# Mutating a minibinder against PqqD

The starting design was a 63-residue minibinder that laid two helices and its terminal loops against coenzyme PQQ synthesis protein D (PqqD) from Actinomycetes.

Target sequence: MKLRTTDITWREIDGDLIILDLTSSTYLTANASGAVLMKELTEERSSQELAQALVDAFGIDHDQAESDVRHFVQALNDSGLLETRNTA

Starting design: NYNYRPRKYLRLESDEEIEEFRRLVKSILRDGGYSDKEVERYANRMVRRAEKNGGYPVSLVLQ

Co-folded model of the target and the binder:
């Protein structure tokens, strides 16, 4: 999965991420953990790769990382922020 | 710290808060390479949406 590249822009400010979805005129924020995931999702990534990125960056439990990735990806998908791709 | 909570701009109730939000949105759009005209249009649209709802609802991306 990968971030949508059209009609979206974002910036890291003080460790947080500010996201502008220009299609819906929506202002979104993410904390430092979400910023790590957004940066990974500029390239194609699996859920497992995303969970590992959180573990590597923050030293949290794998179960916590997997749960957080699942919820974050679902929120991105529900908000239309993921690029639609044919995945295996 | 992993438990850090994201910054909230949940209520744009004062002119000062609205102006700060507008400035932030414009800055981000300029960095994104949008033209001056596009920057003004998108920022105004986001501010109008927030004012219409009594404050711009923040759609938090869950951690």
């Amino acid at each position: 999965m990968k971030l949508r590249t059209t009609d979206i822009t974002w910036r890291e400010i003080d460790g947080d991420l500010i996201i502008l979805d220009l299609t819906s005129s929506t202002y979104l924020t993410a904390n430092a953990s979400g910023a790590v995931l957004m940066k990974e999702l500029t390239e194609e990534r699996s859920s497992q790769e995303l969970a590992q990125a959180l573990v590597d960056a923050f030293g949290i439990d794998h179960d916590q990382a997997e749960s957080d990735v699942r919820h974050f990806v679902q929120a991105l998908n529900d908000s239309g922020l993921l690029e639609t791709r044919n995945t295996a | 710290n992993y438990n850090y909570r994201p910054r909230k701009y949940l209520r744009l109730e004062s002119d000062e808060e609205i102006e700060e939000f507008r400035r932030l949105v414009k800055s981000i759009l300029r960095d994104g390479g949008y033209s001056d005209k596009e920057v003004e249009r998108y920022a105004n649209r986001m501010v109008r949406r927030a004012e219409k709802n009594g404050g711009y609802p923040v759609s938090l991306v869950l951690q």

The binder's first helix crossed the target's strands, with I28 nestled among target W10, R11, I18 and L20. From the second helix, binder M46 and R49 met the region around target S25. The N-terminal loop reached target D16, N31 and the helices beyond, while the C-terminal loop lay beside target Y27.

All structures and effects described here were computed, with predicted complexes judged at their interface, and none was measured. Each round mutated the incumbent, the leading design at that point, and was compared with it.

## Round 1: Y2F/V61N

Y2F/V61N scored about level with the starting design and was not kept. Binder Y2 had rested against target S33, F58, I60 and D68, hydrogen bonding to D68. Phenylalanine, which lacks the hydroxyl, found no lasting contact. In the other terminal loop, V61 had only grazed target T29 and A30, whereas asparagine lay against target N31 and bonded to its backbone. The loss and gain may have cancelled.

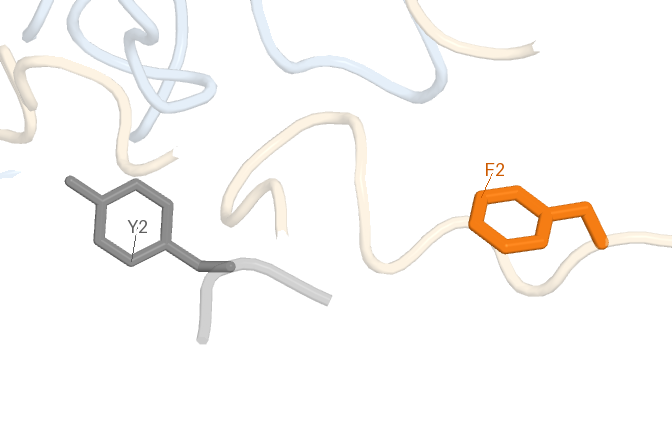
Y2F, with the old binder overlaid on the new pose, the old side chain gray and the new one orange; target residues, blue in the close-ups, are too distant to appear here. The close-ups each come from a single predicted structure, whose polar contacts are dashed; the description keeps to bonds found in a majority of the models.

## Round 2: R45D

R45D made no appreciable difference and was set aside. Arginine and aspartate alike only brushed target S25 from the second helix, which probably explains why reversing the charge was tolerated. Binder R49 lost its hydrogen bond to the target S24 backbone, while binder Q63 settled against target D68.

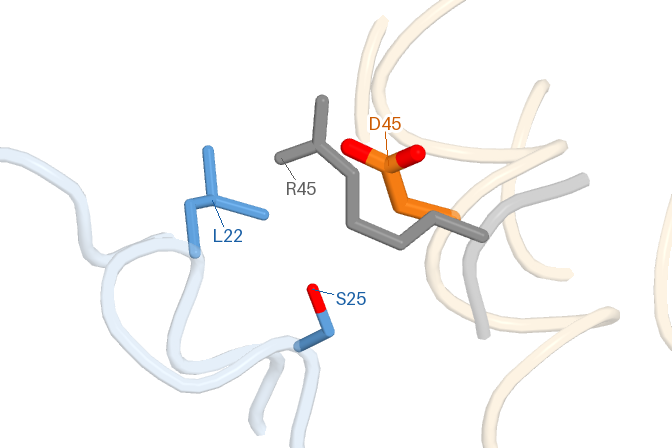
R45D beside target L22 and S25.

## Round 3: V61L/Q63S

With V61L/Q63S the design again scored on a par with the incumbent, which stayed. The longer leucine reached a hydrophobic patch at target L28, F72 and A75 that valine had not contacted. Serine, like the glutamine before it, remained at the fringe near target D68. The new packing looked chemically sensible but brought the pair no net advantage.

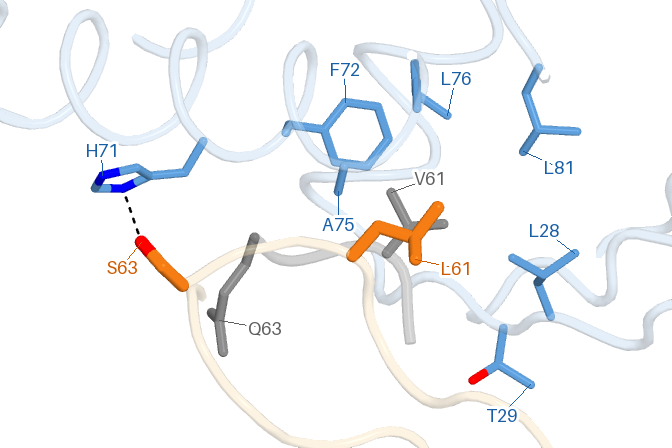
V61L/Q63S with target L28, T29, H71, F72, A75, L76 and L81.

## Round 4: S27T/R49Y

S27T/R49Y scored below the incumbent and was dropped. Binder S27, in the first helix, had hydrogen bonded to target R11 through both backbone and side chain, but threonine hardly reached it. Binder R49 had lain along target S25 and bonded to the S24 backbone, while tyrosine held no consistent contact. Polar contacts thus disappeared from both helices, and either mutation could have been responsible.

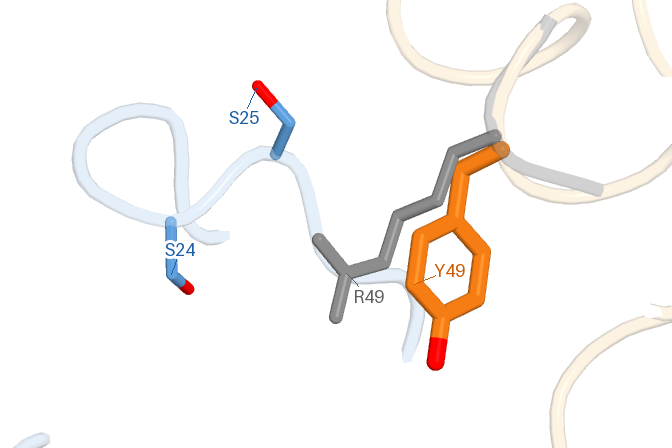
R49Y near target S24 and S25.

## Round 5: R45A

R45A left predicted binding essentially unchanged and was not adopted. Alanine skimmed target S25 much as arginine had, and binder Y4 lost its packing against target N31. With positive, negative and small neutral side chains performing alike, binder position 45 appeared to contribute little.

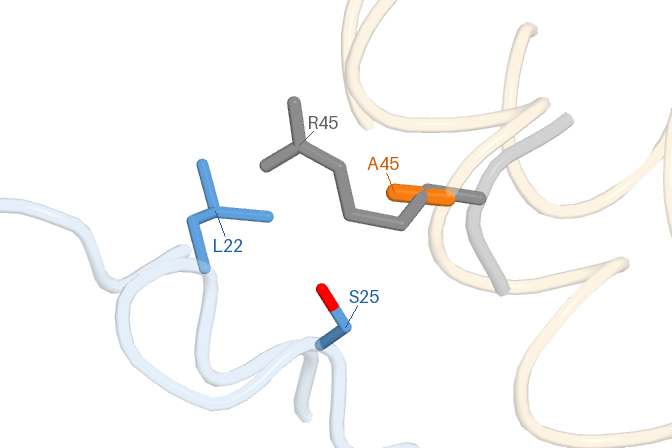
R45A beside target L22 and S25.

## Round 6: V25A/M46I

V25A/M46I was predicted to boost binding and became the incumbent. In the first helix, alanine gave up most of valine's contact with target L20. In the second, isoleucine kept methionine's contacts with target L20 and S25 and exchanged T26 for the aromatic Y27. Binder L24 also gained target I13, and binder I28 gained target T9. The reshaped side chains may have let the helices settle more closely onto the strands, although neither mutation was tested alone.

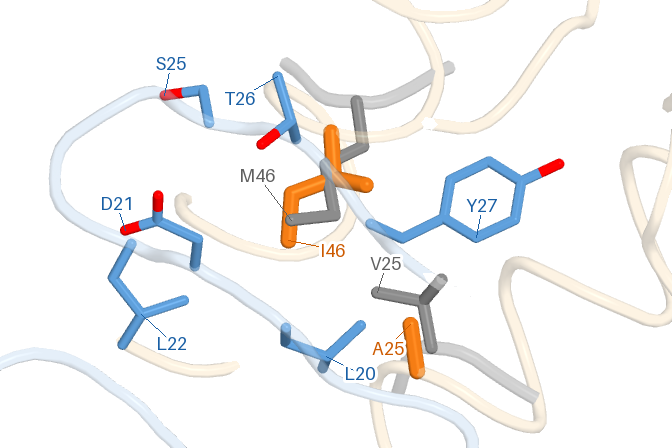
V25A/M46I with target L20, D21, L22, S25, T26 and Y27.

## Round 7: I28R

I28R scored far below the incumbent and was discarded. Binder I28 had sat in a pocket formed by target T9, W10, R11, I18 and L20. With arginine there, the complex could not be modelled with confidence, so no new contacts could be trusted. Burying a positive charge among hydrophobic groups, next to the target's own R11, is a likely reason.

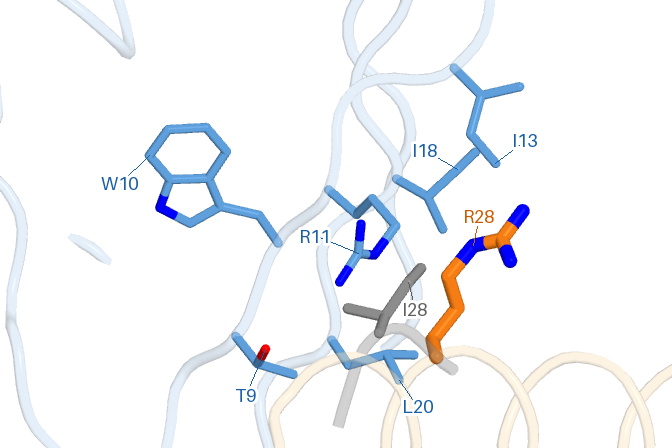
I28R at the site lined by target T9, W10, R11, I13, I18 and L20.

## Round 8: D31N

D31N scored much the same as the incumbent and was not retained. Binder D31 had formed a salt bridge with target R11, which the neutral asparagine only grazed, and binder S27 lost its backbone bond to R11 too. Meanwhile, binder F21 gained target I18 and binder L62 gained target L54. Either that packing compensated or the salt bridge had been worth little.

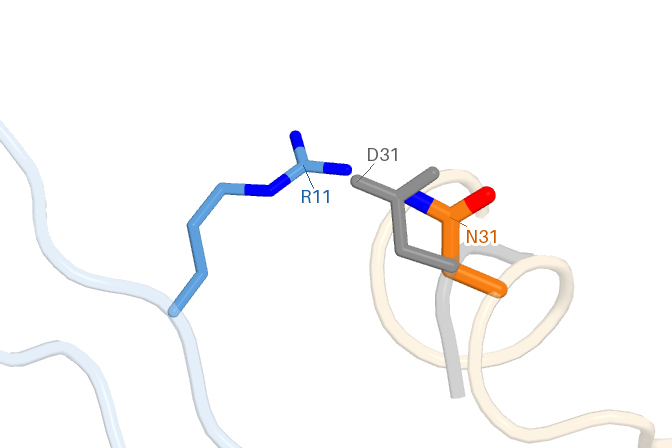
D31N next to target R11.

## Round 9: V58K

V58K scored above the incumbent and replaced it, joining V25A/M46I. By this stage V58, in the C-terminal loop, lay against target L28 and paired its backbone with those of target Y27 and T29. Lysine kept the Y27 pairing and stretched across target T26 and S79, while the T29 pairing passed to binder S59. In the N-terminal loop, P6 gained target T29 and R7 recovered a backbone bond to target D16. Lysine formed no salt bridge, so the benefit plausibly came from its long side chain suiting this polar surface and from the reseated loops.

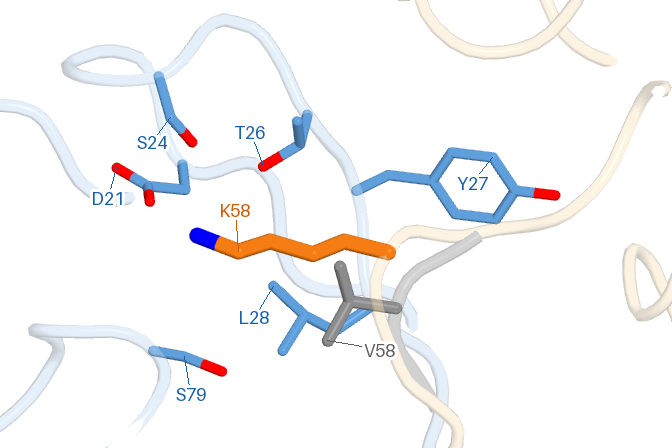
V58K with target D21, S24, T26, Y27, L28 and S79.

## Round 10: R7W

R7W was predicted to diminish binding and was rejected. Binder R7 had contributed a backbone hydrogen bond to target D16. Tryptophan instead lodged among target I19, T29, A30, F72 and L76, an apparently good home for a large aromatic ring. However, the loop shifted: binder Y4 lost its hold on target D16 and its backbone bond to N31, as binder R5 and P6 bonded to N31 instead. That rearrangement may have cost more than the ring gained.

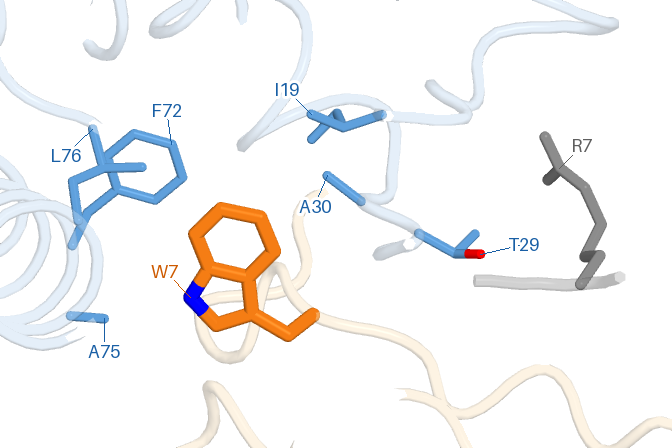
R7W, with the old binder overlaid on the new pose, among target I19, T29, A30, F72, A75 and L76.

## Round 11: Q63N

Shortening the C-terminal residue with Q63N put the design below the incumbent, and it went no further. Glutamine had only brushed target N31, and asparagine made no stable contact. Elsewhere the binder gained contacts with target Y27 and T29 but lost those of Y4 with target A32, R7 with target D16 and I46 with target T26. The local contacts do not explain the decline.

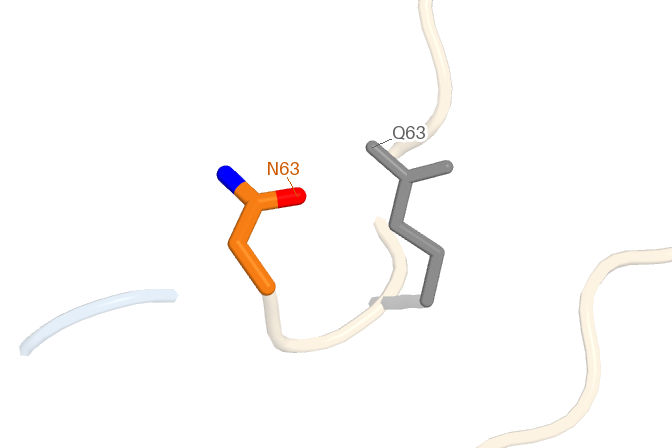
Q63N, with the old binder overlaid on the new pose and no target residue near enough to draw.

## Round 12: I28W/P57V

I28W/P57V scored far below the incumbent and was abandoned. Tryptophan retained target R11, I18 and L20 and reached I13, but lost isoleucine's contacts with T9 and W10. Binder L24 lost target I13, and binder S27 lost its backbone bond to target R11. In the C-terminal loop, valine kept proline's contact with target Y27 and added L28. The rigid ring may have fitted the pocket poorly, though removing a proline could also have loosened the loop.

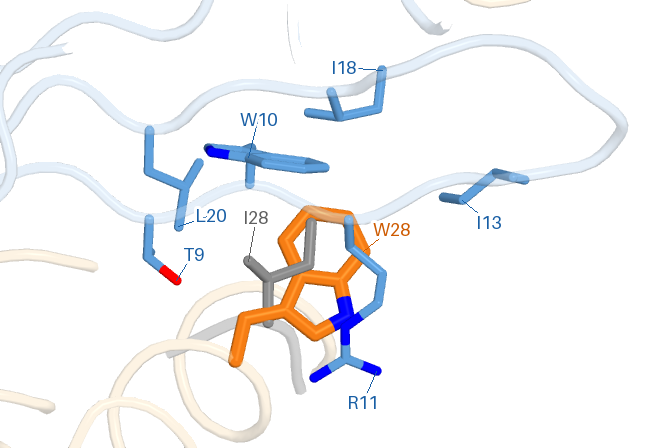
I28W with target T9, W10, R11, I13, I18 and L20.

## Round 13: I28M

I28M was predicted to boost binding and was carried forward with V25A/M46I/V58K. Methionine preserved isoleucine's packing against target T9, W10, R11, I18 and L20, and its backbone gained a hydrogen bond to T9. Farther away, binder Y2 formed a backbone bond to target N31 and binder K8 a salt bridge with target D14. A flexible, unbranched hydrophobic side chain probably fitted the pocket without the charge of arginine or the bulk of tryptophan.

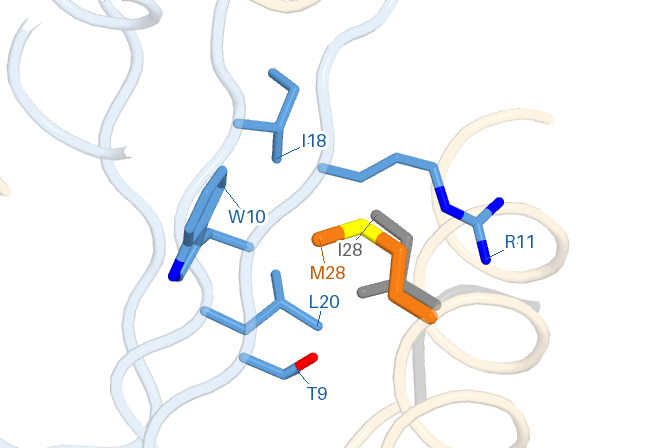
I28M among target T9, W10, R11, I18 and L20.

## Round 14: V61N

On its own, V61N scored far below the incumbent and was not kept. Valine had just grazed target T29, and asparagine found no steady partner, missing the bond to target N31 it had made in round 1. Binder R49 lost its bond to target S24 and binder S59 its contact with target L28, while new contacts appeared at target Y27 and N31. These shifts hardly account for so large a drop. Since asparagine had been tolerated alongside Y2F, its effect seemed to depend on the surrounding sequence.

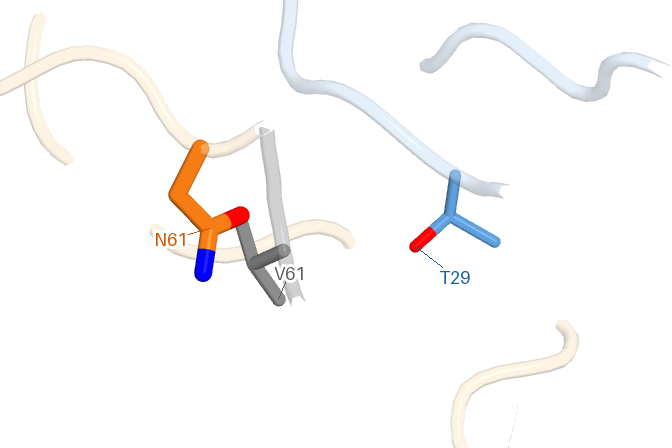
V61N near target T29.

## Round 15: I46H

I46H was predicted to diminish binding sharply, so isoleucine stayed. Binder I46 had by now come to span target L20, S25, T26 and Y27. Histidine gave up Y27, reached L22 and hydrogen bonded to the backbones of D21 and T26. Binder L29 also lost target L20, and binder R7 its bond to target D16. Methionine and isoleucine had both been accommodated here, which suggests that the new hydrogen bonds did not repay the cost of burying a polar ring.

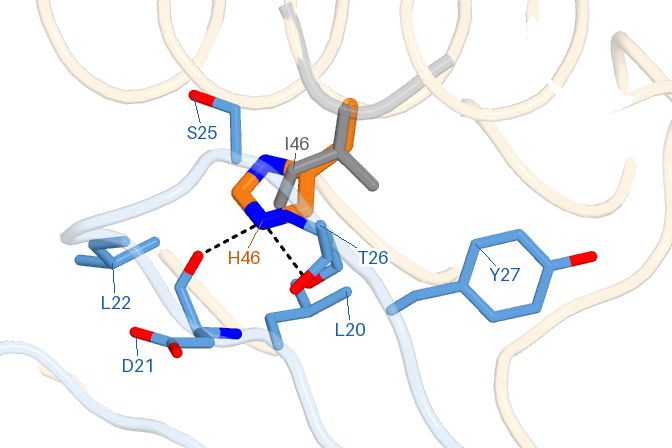
I46H with target L20, D21, L22, S25, T26 and Y27.

## Round 16: F21L/R49V

F21L/R49V fell far below the incumbent and was rejected. In the first helix, leucine still met target Y27, as phenylalanine had. In the second, valine touched target S25 but could not reproduce arginine's hydrogen bond to the S24 backbone. The C-terminal loop gained contacts with target L28 and T29, while binder Y2 and Y4 lost hydrogen bonds to target N31, D16 and A32. Both replacements of R49 had now fared badly, but each came with a second mutation, and its bond had vanished harmlessly in round 2, so its importance remained uncertain.

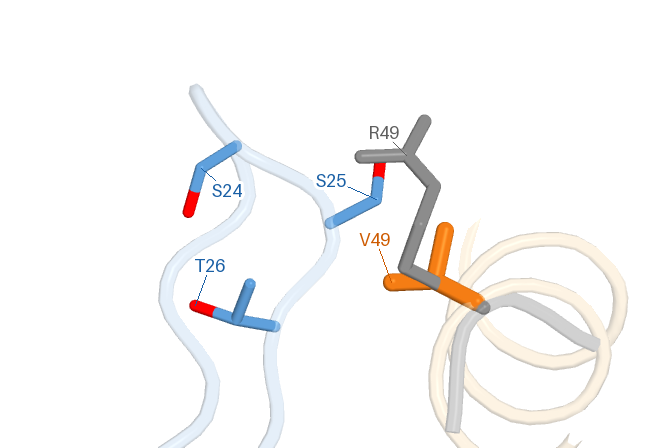
R49V near target S24, S25 and T26.

## The resulting design

The best design was that of round 13, carrying V25A/I28M/M46I/V58K. It scored far above the start, and its interface was predicted with confidence.

Final design: NYNYRPRKYLRLESDEEIEEFRRLAKSMLRDGGYSDKEVERYANRIVRRAEKNGGYPKSLVLQ

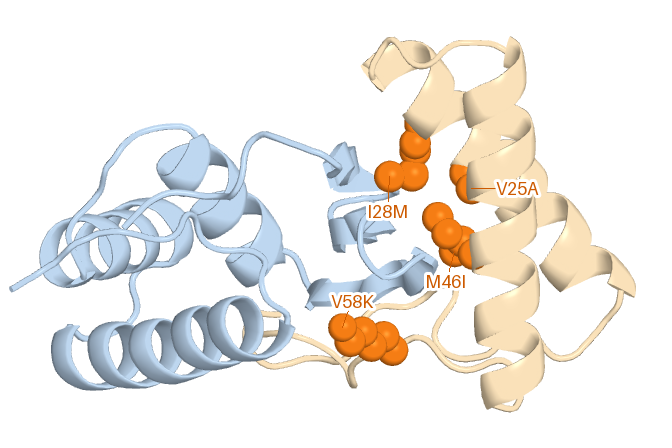
The whole final complex, with the target pale blue, the binder pale orange and the side chains that differ from the start as orange spheres.

## What PqqD wants from a binder

The predictions favor hydrophobic side chains of moderate size against the target's strands. Binder position 28, in the pocket of target T9, W10, R11, I18 and L20, did best with methionine. Position 46, over target L20 and Y27, did best with isoleucine, introduced together with alanine at 25. At position 58, lysine was preferred to valine, lying across target T26 with its backbone paired to Y27.

Around this core, the models favor keeping the N-terminal loop's hold on target D16 and N31, through binder Y2, Y4 and R7. More tentatively, they support hydrogen bond partners for target R11 and S24, supplied by binder S27 and R49. Position 45 was permissive, and the charge at 31 was dispensable when tested.

The predictions argue against arginine at 28, probably tryptophan there too, histidine at 46 and tryptophan at 7. Asparagine at 61 or 63 is also best avoided in this background, although the contacts did not show why. Extra contacts were no guarantee of a better design, especially when they came at the expense of established ones.